# A minibinder on the loops of a phage glutamine amidotransferase

The binder covers a surface made of loops, where an exposed phenylalanine, several histidines and threonines, and flanking arginines offer a mix of nonpolar and polar contacts. The target is a predicted glutamine amidotransferase (COG2071) from an uncultured Caudovirales phage, and the 92-residue binder meets it with its second and third helices.

Target sequence: MTTLAYSPWGNGSSIKPFDQLFDNAVDAKKYGFQNVDAFVLWGGTDIHPSYYNQSHNRFSQAGRDPSERDVWEWNAMKYCKANDIPIIGVCRGAQFMCAFTGGKLIQHATGHTNGSHSVTTSDGDKFSVTSCHHQMLDLVGTKHELLAWSTEPLSRAYYGETMQPLSHIEPVTFKEPEIVFFPDIKGIAIQGHPEWANENSKFVAACNTYITNYLFEEVWK

Starting binder: QLEEYKKEYEGFSKDERNELAMQVKIQMNSDVEYDDEELKELAKELAGVFLIQFGDKEIAKRLADLFYKMYKLFKANPEEYKEFMEFAKENN

Modelled complex:
């Protein structure tokens, strides 16, 4: 019997679509991490930029100080890492995992508004993802495997702490991260919203396949 | 007025409407309060973002001007913000 612990912010008590992989769901804040097989972080308001050693961009939604949610979820990831509990991050959660592994965020970008767009996987497959975000993972300096990216970059510029476009990103060729594996935390980060997608979609199937293969079946040593 | 702004909003392309609605959402969910001069500076900066994204100076200016007007209305009228966001969702 497999159990997914969830953060209580961002998706209520639901673990859809990961209920296809896990028999039970528990509120990690209420019941802790005893006998759980993985932990999931959901979408929400921008994380505080101090978690990735930056100041606020002009368009950051983060408050002046880290929120209760930020503090709790950061400590939850520390606990999961220390206890070899795999982590799944969705949207904001994916971004927080990137920060936790020592990465940065693209604090503002465009083109990923309420809708869908195509992604390309590292195996050359393509499918549509649901998308609604203005920040992105900046993977420079992280140990990672990039599993999927926007088939075409949708933002014409990418911004960090300031409104000067980031010089390390070439917008025309940038692989906007969509699904990432972080080996140091046994984590799968999903920038889109599989919980809003059709449960039979290629997007949901891909997410569940990556979770199974990278978090529960050793594919590489 | 909200109905005037909804009509102006409908005059933009889908991608333009979605970006404007996103910016309204970002700023209405921010805990930062802007006085009028600060809001004008924000709107100028947004015009630059819209110009880069859409490549049309007139469109960028019109989007930023509408953002400025809507922000002022919605800060004074939280129920109209909620009505607009539902309207924007139904029209995308």
């Amino acid at each position: 019997m497999t159990t997914l612990a969830y953060s209580p912010w961002g998706n209520g008590s639901s673990i859809k679509p990961f209920d296809q992989l896990f028999d039970n769901a528990v509120d990690a804040k209420k019941y802790g991490f005893q006998n759980v097989d993985a932990f999931v972080l959901w979408g929400g308001t921008d994380i505080h930029p101090s978690y990735y050693n930056q100041s606020h961009n002009r368009f950051s939604q983060a408050g002046r100080d880290p929120s209760e949610r930020d503090v709790w979820e950061w400590n939850a990831m520390k606990y999961c890492k220390a206890n070899d509990i795999p982590i799944i991050g969705v949207c904001r959660g994916a971004q927080f995992m990137c920060a936790f592994t020592g990465g940065k965020l693209i604090q503002h970008a465009t083109g990923h508004t309420n809708g869908s767009h195509s992604v390309t996987t590292s195996d050359g497959d393509k499918f549509s993802v649901t998308s609604c975000h203005h920040q992105m993972l900046d993977l420079v300096g992280t140990k990672h495997e990039l599993l999927a990216w926007s088939t075409e970059p949708l933002s014409r510029a990418y911004y960090g702490e300031t409104m000067q476009p980031l010089s390390h990103i070439e917008p025309v060729t940038f692989k906007e991260p969509e699904i990432v594996f972080f080996p140091d935390i046994k984590g799968i980060a999903i920038q889109g919203h599989p919980e809003w997608a059709n449960e039979n979609s290629k997007f949901v199937a891909a997410c569940n396949t990556y979770i199974t293969n990278y978090l529960f079946e050793e594919v590489w040593k | 007025q909200l109905e005037e702004y909804k009509k102006e909003y409908e005059g933009f392309s889908k991608d333009e409407r979605n970006e404007l609605a996103m910016q309204v959402k970002i700023q209405m969910n921010s805990d930062v309060e802007y006085d009028d001069e600060e809001l004008k500076e924000l709107a100028k900066e947004l015009a630059g973002v819209f110009l880069i994204q859409f490549g049309d100076k007139e469109i960028a200016k019109r989007l930023a001007d509408l953002f400025y007007k809507m922000y002022k209305l919605f800060k004074a009228n939280p129920e109209e913000y909620k009505e607009f966001m539902e309207f924007a969702k139904e029209n995308n």

Every structure and binding outcome here comes from computation, with nothing measured. Each variant is compared with the parent, the best design up to that point, and all edits are in the binder.

## Met22Ser and Leu46Gly

Met22Ser with Leu46Gly gives much lower predicted affinity. In the parent, Met22 on helix 2 lies against the target's Thr113, Cys132 and His133, while Leu46 on helix 3 rests on target Phe59. The variant cannot be placed reliably, plausibly because both helices give up nonpolar surface at once.

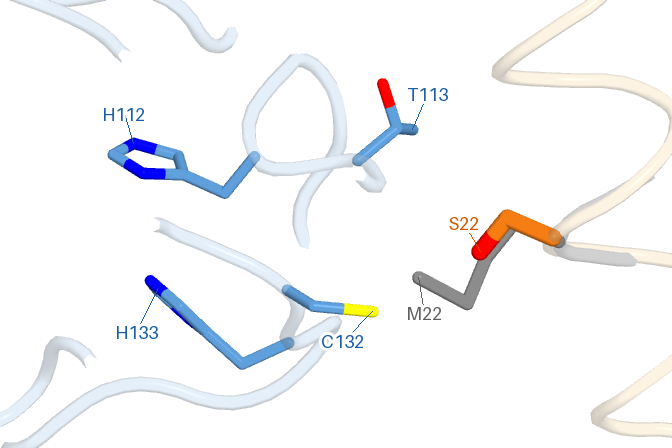
Met22Ser laid onto the parent's pose, with the old side chain gray, the new one orange, and target His112, Thr113, Cys132 and His133 blue. Only one of the repeated predictions is pictured each time, with dashes for its possible hydrogen bonds; the text goes by what most predictions agree on, which may be fewer bonds.

## Asn18Gly and Gln27Pro

With Asn18Gly and Gln27Pro, both in helix 2, predicted affinity is higher. Asn18 leans on target Thr113, whereas Gly18 hydrogen-bonds to it through the backbone. Binder Glu19 gains a similar bond, and binder Lys14 and Asp15 now reach target Asn114. Gln27 only grazes target Phe59, and Pro27 has no lasting contact. Removing the side chain at 18 may let the helix settle closer, though the edits are not tested separately. Both pass into the new parent.

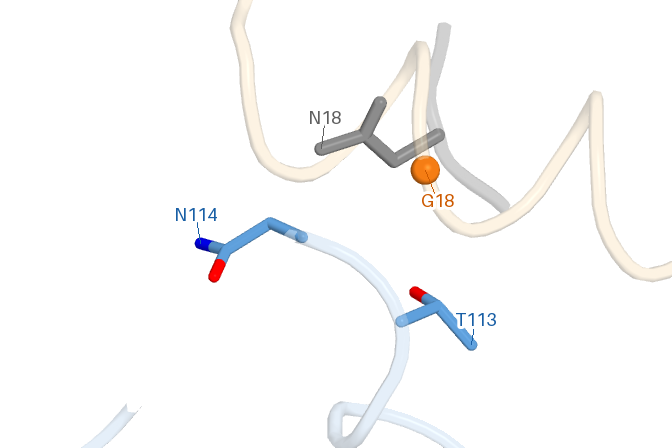
Asn18Gly beside target Thr113 and Asn114.

## Asp15Arg

Predicted affinity is much lower for Asp15Arg. Asp15, on helix 2, hydrogen-bonds to target Asn114. The arginine gives up that bond and brings a positive charge near target Arg156, where repulsion is likely. Binder Lys14 also loses touch with Asn114.

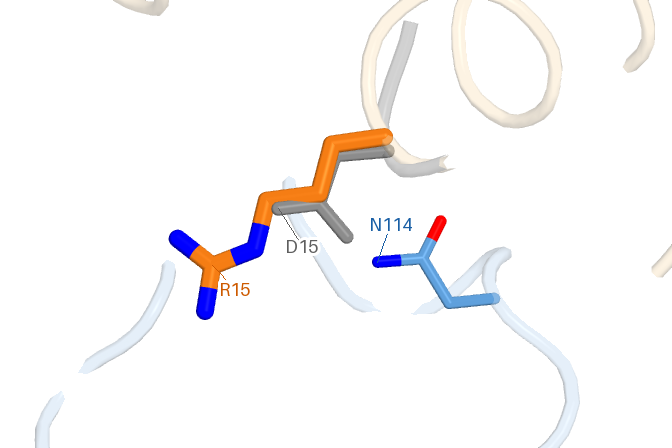
Asp15Arg beside target Asn114.

## Asp15Asn and Glu38Asp

Asp15Asn plus Glu38Asp lowers predicted affinity. Asn15 keeps the bond to target Asn114, and on helix 3, Asp38 makes a backbone hydrogen bond to target Arg58, which Glu38 hardly reaches. These contacts do not explain the drop. The missing negative charge at 15 is one possible cause.

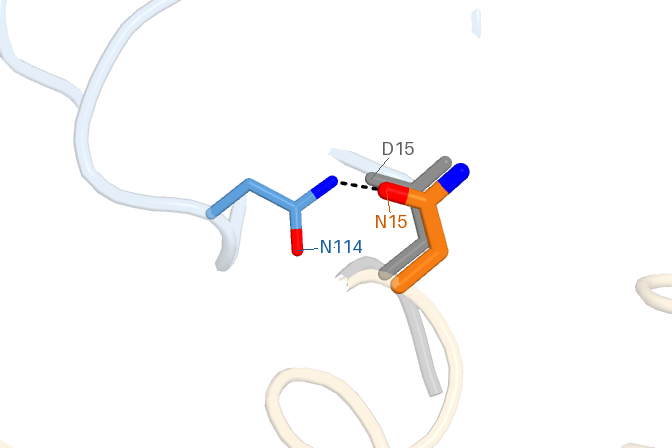
Asp15Asn beside target Asn114.

## Met22Ile and Ile26Pro

Pairing Met22Ile with Ile26Pro sends predicted affinity sharply lower, and no dependable pose emerges. In the parent, Met22 covers the target's Thr113, Cys132, His133 and His134, and Ile26 sits against Phe59, Gln61 and His134. Isoleucine lacks methionine's flexible reach, and proline can distort a helix, so either edit could be responsible.

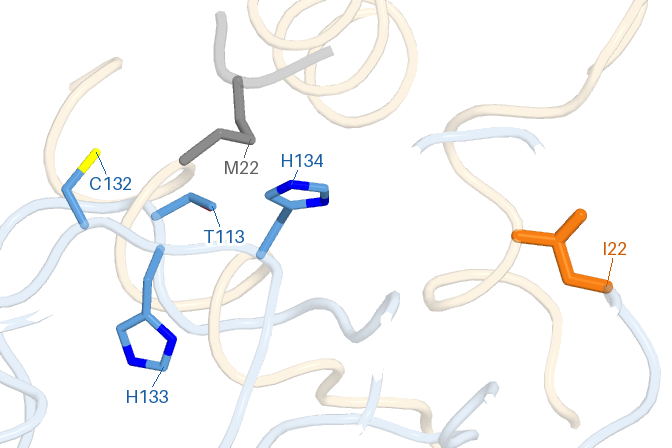
Met22Ile laid onto the parent's pose, with target Thr113, Cys132, His133 and His134.

## Leu46Ile

Leu46Ile raises predicted affinity. Both side chains pack against target Phe59, so no new partner accounts for the gain. Isoleucine, branching nearer the backbone, may fit the ring more snugly. The parent now carries Ile46.

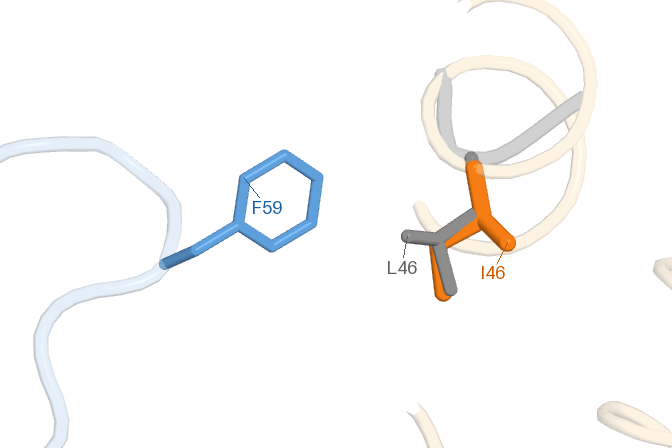
Leu46Ile against target Phe59.

## Asp15Arg and Gln53Glu

Together, Asp15Arg and Gln53Glu leave predicted affinity about the same. Arg15 trades target Asn114 for a hydrogen bond to the backbone of target Leu154, again lying near Arg156. On helix 3, Gln53 packs against and hydrogen-bonds to target Thr110, and bonds to the backbone of Leu154 and Arg156. Glu53 keeps Thr110 and bonds to Arg156 through its own backbone. Binder Ile26 loses target Gln61, and Ile52 loses Arg156. The new negative charge may offset the arginine, but the parent stays.

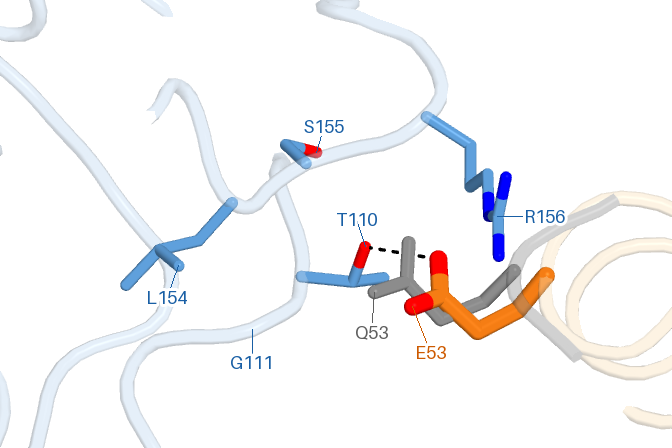
Gln53Glu among target Thr110, Gly111, Leu154, Ser155 and Arg156.

## Met22Phe and Glu41Arg

The variant with Met22Phe and Glu41Arg has far lower predicted affinity. Phe22 touches the same target residues as methionine, and position 41 on helix 3 only brushes target Arg58 before and after. The contacts leave the cause open: a rigid ring may fit poorly, or the charge reversal near Arg58 may be unfavorable.

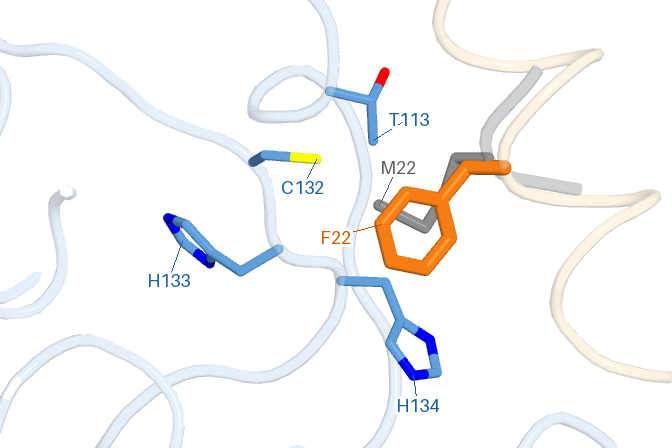
Met22Phe against target Thr113, Cys132, His133 and His134.

## Glu19Trp and Glu45Met

Predicted affinity falls steeply with Glu19Trp and Glu45Met. Glu19 on helix 2 packs against target Thr110 and Thr113 and hydrogen-bonds to Thr113 and the Gly111 backbone, while Glu45 on helix 3 forms a salt bridge with target Arg58. The binder now adopts a different pose, with Trp19 making no consistent contact and Met45 against target Phe59, His108 and His134. The glutamates probably help fix its orientation.

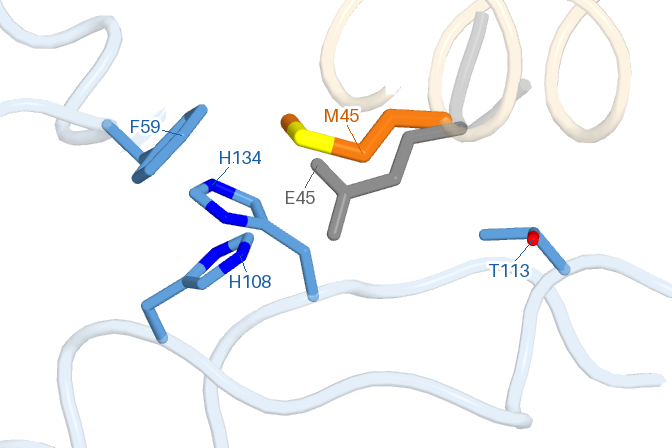
Glu45Met with the parent laid onto the new pose, showing target Phe59, His108, Thr113 and His134.

## Asp15Ala and Ile26Gly

Asp15Ala with Ile26Gly makes predicted affinity much lower. Ala15 cannot keep the side-chain bond to target Asn114, and Gly26 merely skims the Phe59 and Gln61 region that isoleucine covers. Binder Gly18 loses its bond to target Thr113, and Val49 leaves Phe59. New contacts, from binder Asp31 to the target's Arg64 backbone and from Glu45 to Met163, apparently do not compensate.

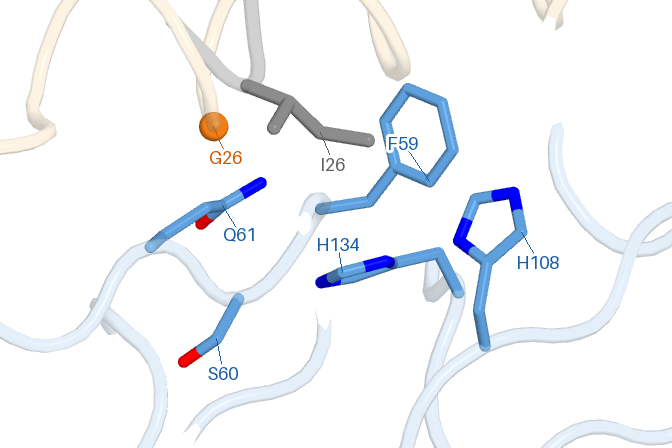
Ile26Gly near target Phe59, Ser60, Gln61, His108 and His134.

## Ile52Lys

Ile52Lys leaves predicted affinity essentially unchanged. Ile52 on helix 3 rests on target Arg156, and lysine keeps that contact while adding Ala157. Its long aliphatic stem can presumably stand in for isoleucine despite the charged tip. The parent keeps Ile52.

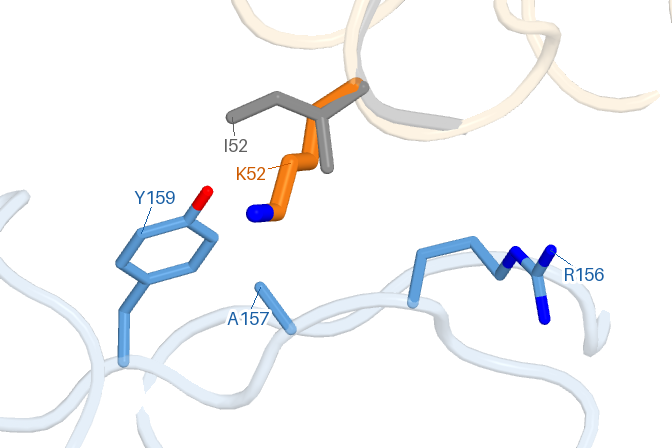
Ile52Lys beside target Arg156, Ala157 and Tyr159.

## Glu19Tyr and Ile52Leu

For Glu19Tyr with Ile52Leu, predicted affinity is far lower, and the binder's placement is uncertain. Tyrosine replaces the carboxylate that bonds to the target's Gly111 and Thr113, and leucine reshapes the contact with Arg156. Since position 52 tolerates lysine, the bulky ring at 19 is the likelier cause.

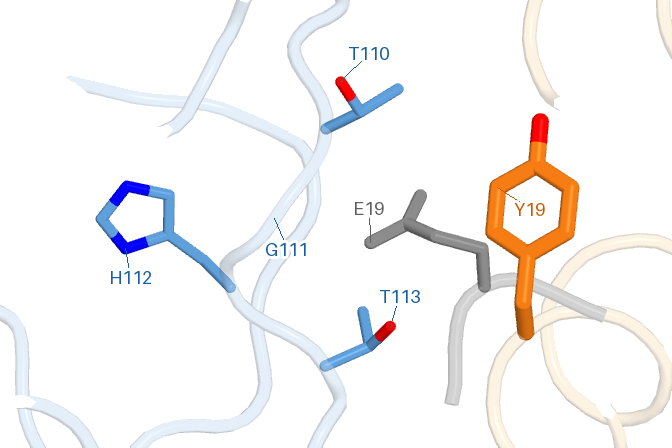
Glu19Tyr near target Thr110, Gly111, His112 and Thr113.

## Asp15Arg on the Ile46 parent

Asp15Arg alone gives much lower predicted affinity on this parent too. It removes the aspartate that bonds to target Asn114, and the resulting pose is too uncertain to interpret. Because the same edit is neutral alongside Gln53Glu, the glutamate appears to compensate, perhaps by balancing charge near target Arg156.

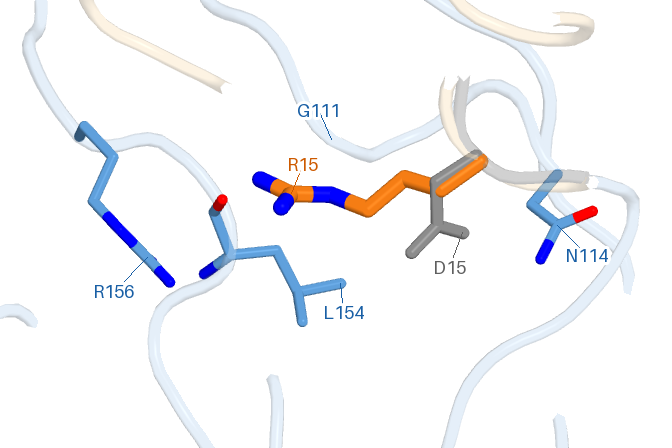
Asp15Arg laid onto the parent's pose, with target Gly111, Asn114, Leu154 and Arg156.

## Gln23Glu and Gln53Tyr

Combining Gln23Glu and Gln53Tyr leaves predicted affinity far lower. Position 23 on helix 2 hydrogen-bonds to target His108 with either side chain. Tyr53 packs against target Thr110, Gly111 and Arg156 but makes none of glutamine's hydrogen bonds, and binder Gly18 loses its bond to Thr113. This points toward position 53, without clearing the new charge at 23.

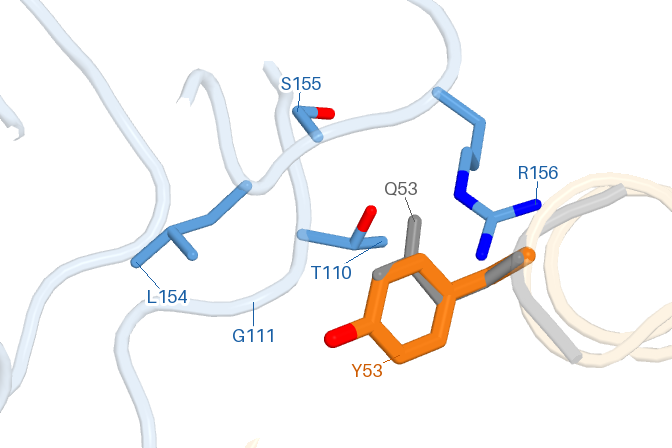
Gln53Tyr among target Thr110, Gly111, Leu154, Ser155 and Arg156.

## Gln53Asn

Gln53Asn by itself lowers predicted affinity greatly. Asparagine still packs against and bonds to target Thr110, but the bonds to the Leu154 and Arg156 backbone disappear, as does binder Ile52's contact with Arg156. One methylene shorter, the amide seems unable to span both loops.

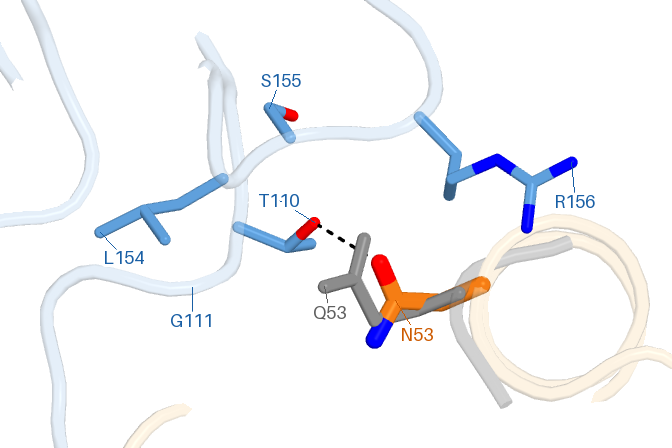
Gln53Asn among target Thr110, Gly111, Leu154, Ser155 and Arg156.

## Phe50Leu

Predicted affinity is higher with Phe50Leu. Neither side chain at this helix 3 position holds a contact with the target, so the interface offers no direct explanation. Leucine may improve packing within the binder. The edit is kept.

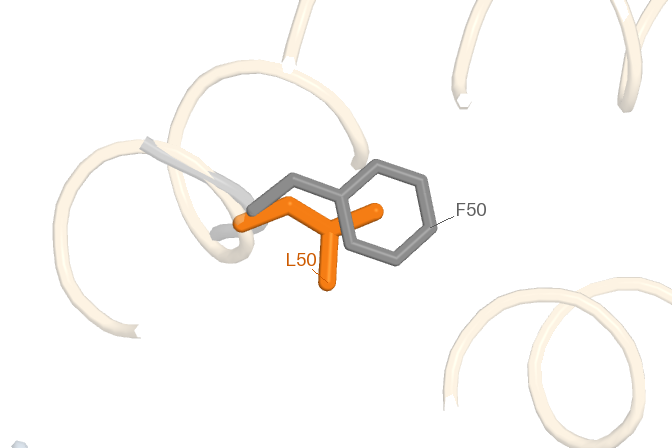
Phe50Leu, with no target residue close enough to draw.

## What this target wants from a binder

The best design carries Asn18Gly, Gln27Pro, Leu46Ile and Phe50Leu. Its predicted affinity is much higher than the starting binder's, and its interface is modelled with confidence.

Final binder: QLEEYKKEYEGFSKDERGELAMQVKIPMNSDVEYDDEELKELAKEIAGVLLIQFGDKEIAKRLADLFYKMYKLFKANPEEYKEFMEFAKENN

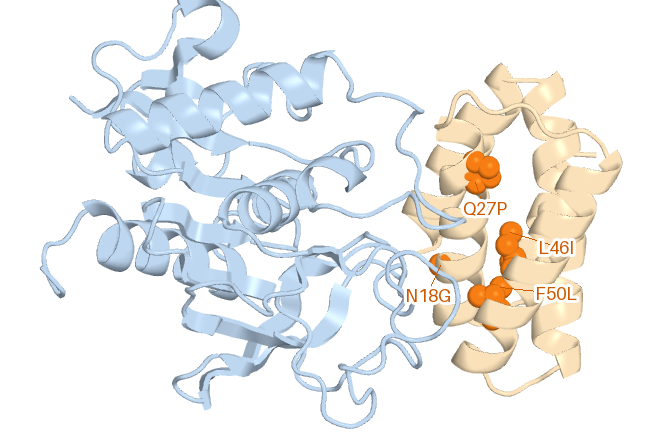
The final complex, with the target pale blue, the binder pale orange, and side chains that differ from the start as orange spheres.

The predictions favor an aliphatic cluster of binder Ile26, Leu42, Ile46 and Val49 around target Phe59, with a flexible Met22 against Cys132, His133 and His134. Around it they favor well-placed polar side chains: Asp15 for target Asn114, Glu19 for Gly111 and Thr113, Gln23 for His108, and Glu45 for Arg58. Position 53 needs the reach of glutamine to link target Thr110 with the Leu154 to Arg156 loop, although glutamate serves alongside Arg15. Gly18 with Pro27 is favored as a pair, leucine is preferred to phenylalanine at 50, and 52 accepts isoleucine or lysine.

The clearest things to avoid in these models are an uncompensated arginine at 15 and a shorter amide at 53. From paired edits, and so less certainly, they also disfavor aromatic rings at 19, 22 or 53, proline at 26, and trimming 22, 26 or 46 to very small residues.